Researcher: The target is 5-carboxymethyl-2-hydroxymuconate Delta-isomerase from Aliiroseovarius.

Target sequence: MPHIRIEYTGEADLGMQSLCEALLDALSAHDAIPNPASIKIRALQTAYAVMGSEAQSFAHAQFALLPGRSETVKSELAGLILTTMRAHLPQIANLSVDVEDLSPSYAKDVL

Starting nanobody, numbered sequentially: EVQLLESGGGEVQPGGSLRLSCAASGFTFGYVAMSWYRQAPGKQREWVSTIFVGGYTQYAESVKGRFTISRDNAKNTLYLQMSSLRAEDTAVYYCAKHGLLPLPSGGQELKIYWGQGTLVTVKP

A model of the two together, with the target as the first chain:
């Protein structure tokens, strides 16, 4: 049930498919992710953007997963995502990751 | 103070092999992700490989299947085994520590610490 939504500035293709695949592999190897097959990752180019600083680019990952993990574990997962993003997106000045719990009303249907 | 000292660079023929080492000190080595980066003449520094806490590894597409990152936590040493070397692998190779610094306001910030680099030259 983990979801990662990446929103980024700049060119449409900054190697985002490779980044998404690297994130999938890294999360699949982490003990806090018991069902890697349920992970979904997408990267979305912004059509319009502005920053409050003079930085020229950003990418933000919103990571949502079912509740029950400690803040220590969530920090580890955020660090793993951020480290992977920096490695794959050296041209993007500002990177950020937020980890949130999915609501208790989260629902899915798998064919 | 974080210190990273690379060694093992040199000249090699195409198809050859080298093993790079990075001696690390000033931090608890086994608790952080470690990486190799490289910078070819006239190019930007580019990521090569990362090894995470727990041993999971990632590779840039250009080096998959040819390079192997590893670490020895008892010796505080990061390694890069390079094989099937090509002319495009010629670069200064840098050891990097990925520090995650807790912020007083909550959250954390990535800070990357760099070594001085070791030159790898693959002859034409």
């Amino acid at each position: 049930m983990p979801h990662i939504r990446i929103e980024y500035t700049g060119e449409a293709d900054l190697g985002m498919q490779s980044l998404c695949e690297a994130l999938l592999d890294a999360l699949s190897a982490h003990d806090a992710i018991p069902n890697p097959a349920s992970i979904k990752i997408r990267a979305l180019q912004t059509a319009y953007a502005v920053m409050g600083s003079e930085a020229q680019s950003f990418a933000h990952a919103q990571f949502a997963l079912l509740p029950g993990r400690s803040e220590t574990v969530k920090s580890e997962l955020a660090g793993l995502i951020l480290t992977t993003m920096r490695a794959h997106l050296p041209q993007i000045a500002n990177l950020s990751v937020d980890v949130e719990d999915l609501s208790p009303s989260y629902a899915k249907d798998v064919l | 103070e974080v210190q990273l000292l690379e060694s093992g660079g040199g000249e090699v023929q195409p198809g050859g092999s080298l093993r790079l080492s990075c001696a690390a000190s000033g931090f608890t080595f086994g608790y952080v992700a470690m990486s190799w980066y490289r910078q070819a003449p006239g190019k930007q520094r580019e990521w090569v490989s990362t090894i995470f806490v727990g041993g999971y590894t990632q590779y840039a597409e250009s080096v998959k299947g040819r390079f192997t990152i590893s670490r020895d936590n008892a010796k505080n040493t990061l390694y890069l085994q390079m094989s099937s070397l090509r002319a495009e692998d010629t670069a200064v190779y840098y050891c990097a520590k990925h520090g995650l610094l807790p912020l007083p306001s909550g959250g954390q910030e990535l800070k990357i610490y760099w070594g001085q680099g070791t030159l790898v030259t693959v002859k034409p």

Modeller: Every structure and outcome here comes from prediction, with nothing measured in a lab.

Researcher: What does V53K, in the binder's CDR2, do in the first round?

Modeller: It gives a large predicted gain. Valine has no stable contact with the target, whereas lysine forms a salt bridge with target E76. Its length and positive charge probably let it reach an acidic group that valine cannot use. This variant becomes the template, the best design so far, on which further swaps are made.

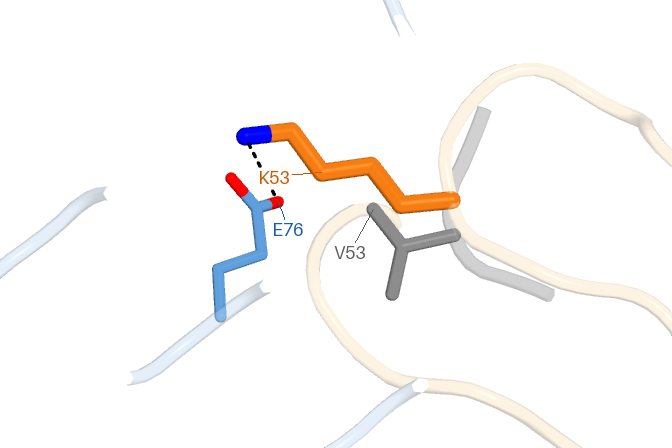
V53K is shown with target E76, the old side chain in gray, the new one in orange and the target residue in blue. Dashes in these pictures mark polar contacts in a single prediction; the text goes by what most predictions agree on, which may be fewer bonds.

Researcher: What about K53A at the same position?

Modeller: The modelled interface deteriorates. Alanine gives up the salt bridge to target E76 and makes no lasting contact of its own. Binder L110 picks up packing against target R86, apparently too little to compensate. K53 stays.

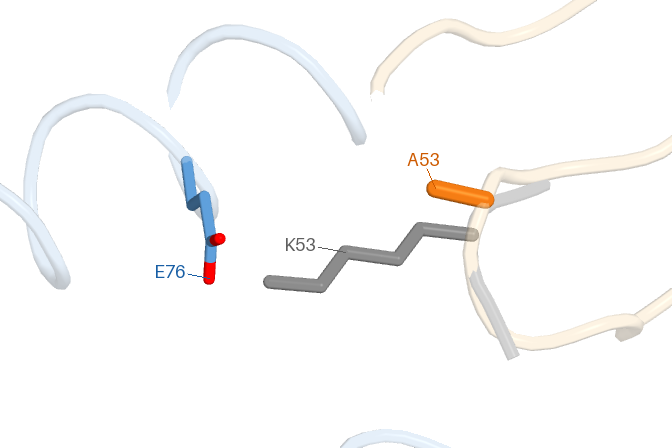
K53A is shown with target E76.

Researcher: How does Q108K, in CDR3, fare?

Modeller: The prediction is essentially unchanged. Glutamine hydrogen-bonds to the backbone of target S75, and lysine also bonds to that serine, so the added charge seems to offer little. Binder Q58 loses a hydrogen bond to target T84 that arrived with V53K. The template keeps Q108.

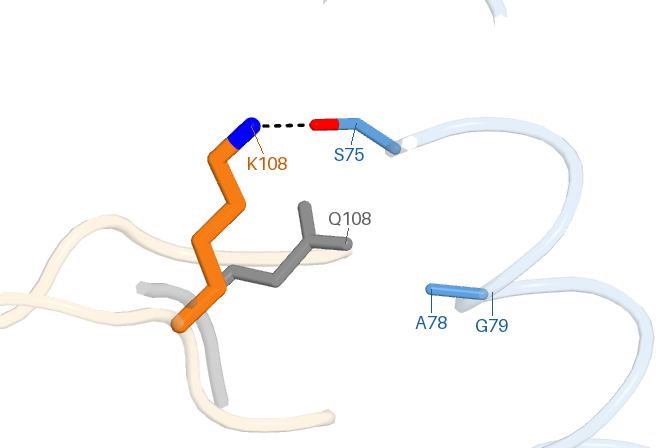
Q108K is shown with target S75, A78 and G79.

Researcher: And H98N, also in CDR3?

Modeller: The modelled interface improves. Both side chains rest against target T83, so that contact alone doesn't explain the difference. Elsewhere, binder Y56 gains a hydrogen bond to the backbone of target A26, and binder L110 gains packing with target R86. The smaller asparagine may let the loops settle more closely. N98 joins K53 in the template.

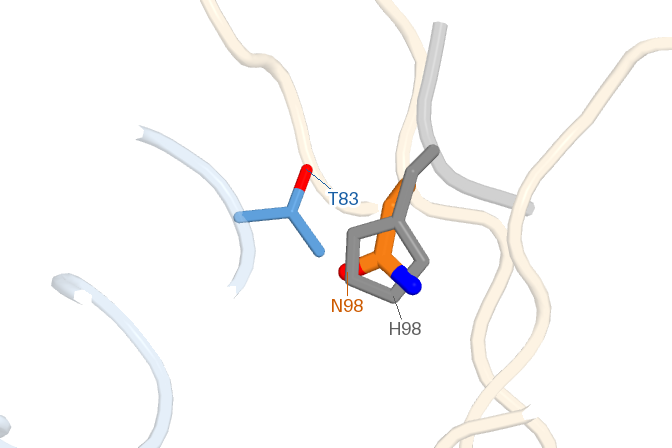
H98N is shown with target T83.

Researcher: What happens with Q58L+Q108K, a swap in each of those loops?

Modeller: That brings a large predicted loss. Binder position 58 trades its hydrogen bond to target T84 for nonpolar contact with target A22 and T84, while K108 still bonds to target S75. Binder Y56 also loses its bond to the target A26 backbone. Q108K alone is neutral on the earlier template, which casts suspicion on L58 in this setting, but the round doesn't separate them. Neither is kept.

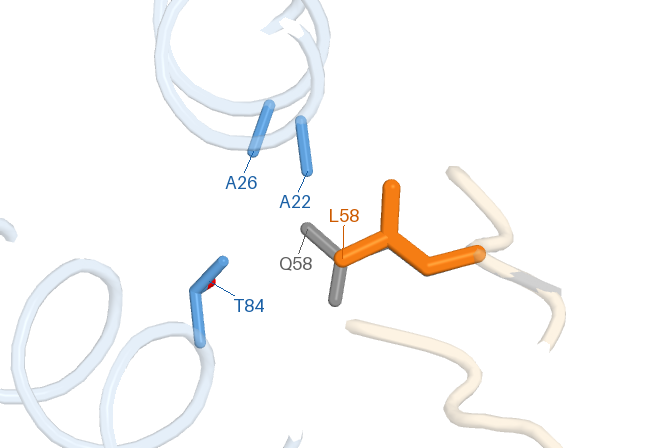
Q58L is shown with target A22, A26 and T84.

Researcher: How about K53N+Y56R, both in CDR2?

Modeller: The modelled interface deteriorates sharply. Asparagine only grazes target E76, so that salt bridge goes. At binder position 56, tyrosine lies across target D25, A26 and A29 and bonds to the A26 backbone. Arginine keeps the D25 and A29 packing and adds a salt bridge and backbone hydrogen bond to D25, but leaves A26. Binder Q58 shifts its bond from target T84 to the target A22 backbone. The new charge pair evidently doesn't offset the combined changes, and the template stands.

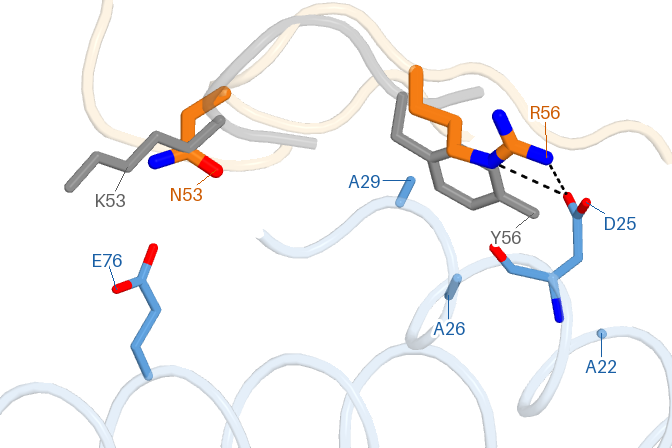
K53N+Y56R is shown with target A22, D25, A26, A29 and E76.

Researcher: What comes of Y56I+N98D?

Modeller: A large predicted loss, so neither swap carries forward. Isoleucine touches target A26 and A29 but lacks tyrosine's backbone hydrogen bond and its contact with target D25. Aspartate hydrogen-bonds to target T83, while binder Q108 loses its bond to target S75. Placing a negative charge against the target without a positive partner could be costly, though either swap may contribute.

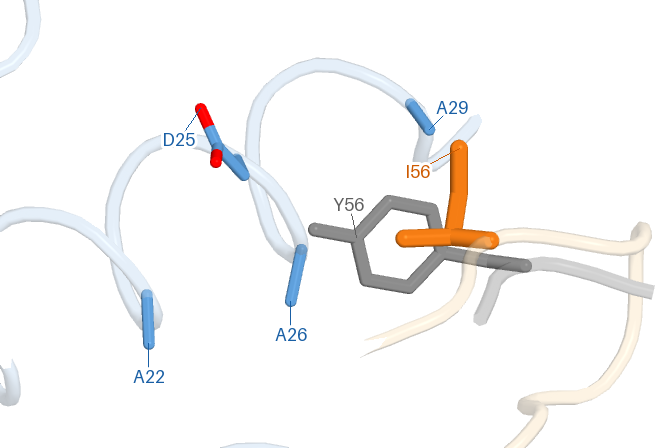
Y56I is shown with target A22, D25, A26 and A29.

Researcher: And Y56G on its own?

Modeller: That is a predicted loss. Glycine has no side chain to cover target D25, A26 and A29, and the hydrogen bond to the A26 backbone disappears too. Binder Q58 gains a bond to the target A22 backbone, but this alanine-rich helix face seems to prefer being covered. The template keeps Y56.

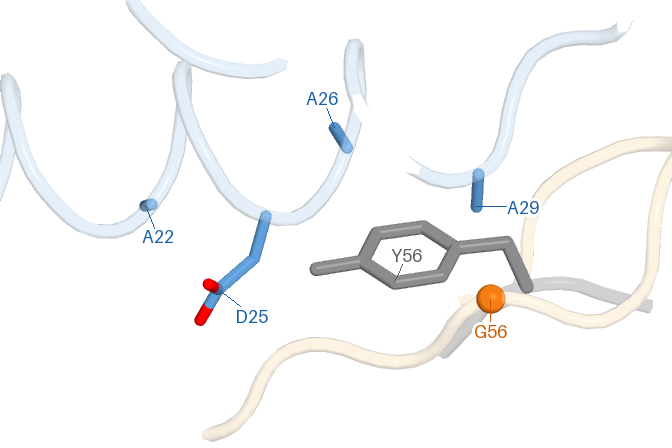
Y56G is shown with target A22, D25, A26 and A29.

Researcher: What does K53I do?

Modeller: The modelled interface deteriorates, and K53 stays. Like valine and alanine, isoleucine finds no steady partner and cannot pair with target E76, so nonpolar bulk appears to be no substitute for charge. Binder Y56 also loses its backbone bond to target A26, and binder Q58 switches from target T84 to the target A22 backbone.

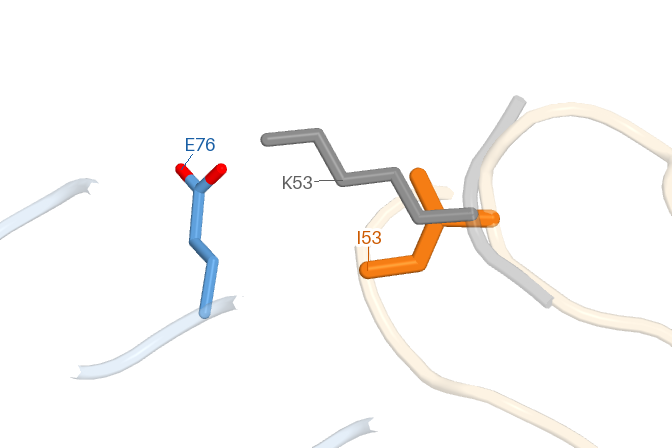
K53I is shown with target E76.

Researcher: How does the round with Q58Y+L100Q turn out?

Modeller: It ends in a large predicted loss. In the template, Q58 bonds to target T84 and L100 sits against target G79, where the missing side chain leaves room for close packing. The variant cannot be placed reliably on the target, so there are no new contacts to explain the result. Both swaps are dropped.

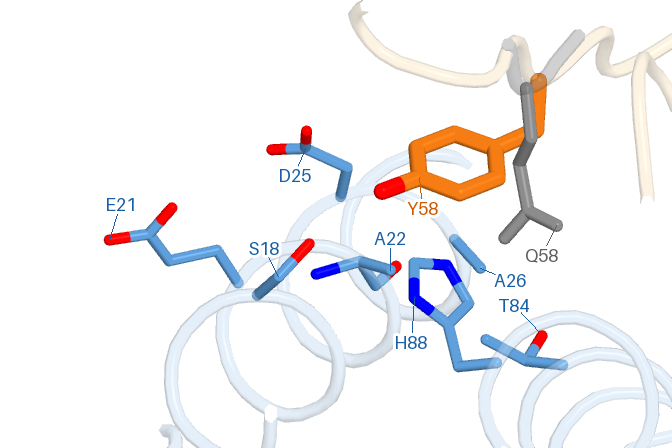
Q58Y is shown with target S18, E21, A22, D25, A26, T84 and H88.

Researcher: What about Y56I+Q58L?

Modeller: This pair yields a predicted gain and enters the template. Both positions give up hydrogen bonds for packing: I56 meets target A26, A29 and H30, and L58 meets target A22, A26 and T84. Two branched nonpolar side chains now share target A26, plausibly forming one continuous patch over the small alanines. Each swap also appears in a losing pair with a different partner, which suggests they suit each other, although neither is seen alone.

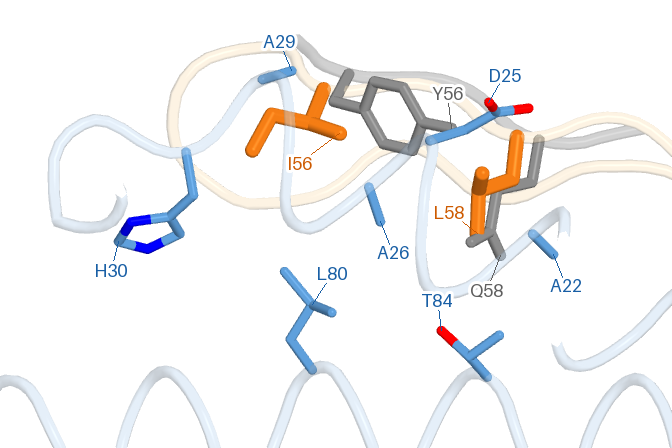
Y56I+Q58L is shown with target A22, D25, A26, A29, H30, L80 and T84.

Researcher: On that template, what does L58Y do?

Modeller: The modelled interface deteriorates greatly. Yet tyrosine keeps leucine's contacts with target A22, A26 and T84 and adds a hydrogen bond to T84. Binder K64 gains a salt bridge to target D25, and binder K53 regains the one to target E76, which isn't steady in this template. The contacts don't account for the loss; perhaps the ring is too bulky between the two helices. L58 stays.

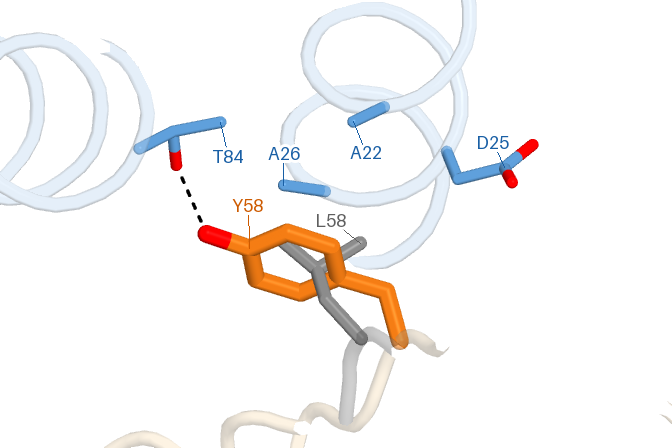
L58Y is shown with target A22, D25, A26 and T84.

Researcher: And N98D by itself?

Modeller: It produces a predicted loss. Aspartate lies against target T83 just as asparagine does. Because they are nearly the same shape, the likely cost is the negative charge, or the loss of the amide's hydrogen-bond donor. The template retains N98.

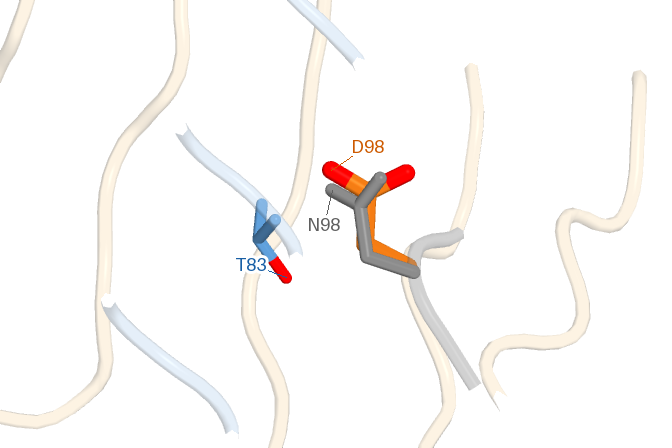
N98D is shown with target T83.

Researcher: What follows from T50A+L58F, in CDR2?

Modeller: The predicted loss is large. Binder T50 only brushes target T83, and alanine has no consistent contact. Phenylalanine touches target A22, D25 and A26 but leaves target T84, while binder I56 loses target H30. This fits the idea that rings suit position 58 poorly, though T50A could matter too. The template is unchanged.

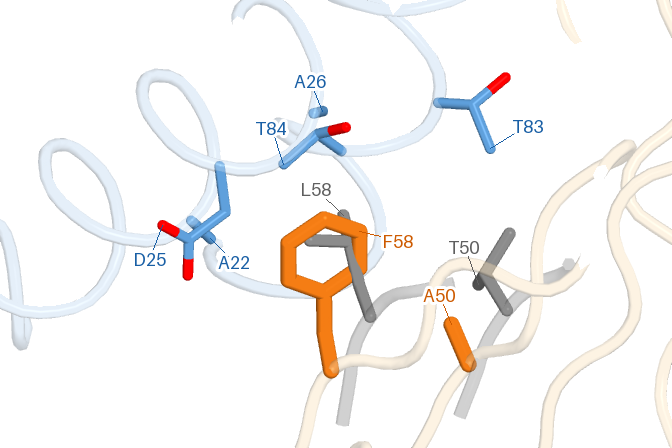
T50A+L58F is shown with target A22, D25, A26, T83 and T84.

Researcher: How does L58S+L110H fare?

Modeller: The modelled interface deteriorates. Serine hardly reaches target A22 and gives up leucine's packing with target A26 and T84. In CDR3, histidine keeps the contacts that L110 makes with target L82 and R86. Lost coverage at position 58 is the more visible explanation, but a cost from the more polar histidine can't be excluded. Both leucines stay.

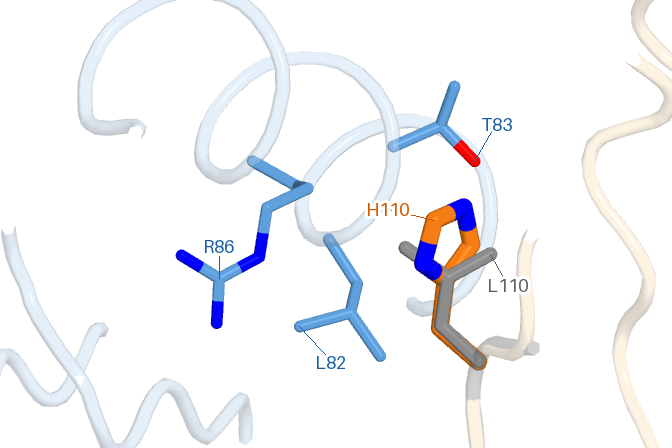
L110H is shown with target L82, T83 and R86.

Researcher: What about I56F+N98Q?

Modeller: The result is a predicted loss. Phenylalanine keeps target A26 and A29 but trades target H30 for D25, and binder L58 loses target A26. Glutamine rests on target T83 as asparagine does, and binder K53 recovers its salt bridge to target E76. The ring may disturb the shared packing of positions 56 and 58, though the longer glutamine could also contribute. Neither is adopted.

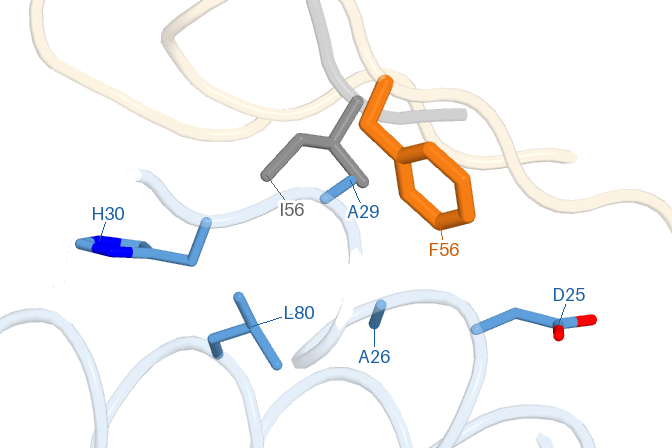
I56F is shown with target D25, A26, A29, H30 and L80.

Researcher: Which design ranks highest overall?

Modeller: The template carrying V53K+Y56I+Q58L+H98N, a large predicted gain over the start, with a confidently modelled interface.

Its sequence: EVQLLESGGGEVQPGGSLRLSCAASGFTFGYVAMSWYRQAPGKQREWVSTIFKGGITLYAESVKGRFTISRDNAKNTLYLQMSSLRAEDTAVYYCAKNGLLPLPSGGQELKIYWGQGTLVTVKP

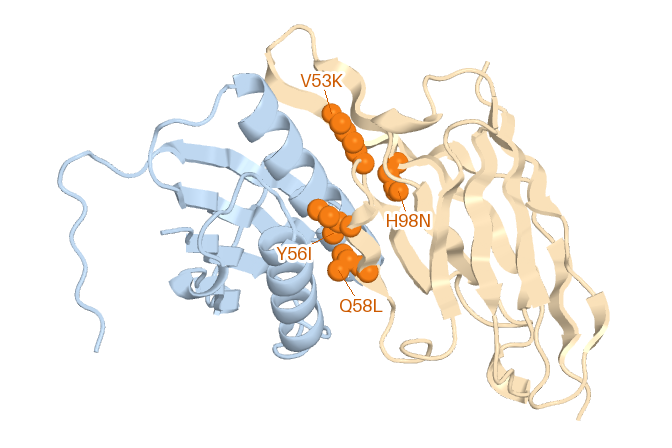
The whole final complex is shown with the target in pale blue, the binder in pale orange and the side chains that differ from the start as orange spheres.

Researcher: So what does this target want from a binder?

Modeller: The predictions favor mostly nonpolar coverage of two helices. Binder I56 and L58, as a pair of medium-sized aliphatic residues, cover target A22, A26, A29, H30 and T84. Framework W47 rests on target A87 and H88, and binder F52 on target L80 and T83, though neither is varied. Binder L100 meets target G79 and binder L110 meets target L82 and R86, but no swap isolates their contributions.

Among polar binder positions, the predictions favor a small neutral amide at 98 against target T83, and lysine at 53 near target E76, even though that salt bridge isn't steady in the final model. Position 108 bonds to target S75 as either glutamine or lysine. Framework E61 lies close to target E21, a possible repulsion that remains untested.

The predictions argue against nonpolar residues at 53, glycine at 56, aspartate at 98 and tyrosine at 58, and less directly against phenylalanine or serine at 58. They also favor judging 56 and 58 together, since extra hydrogen bonds and salt bridges alone don't guarantee a better modelled interface.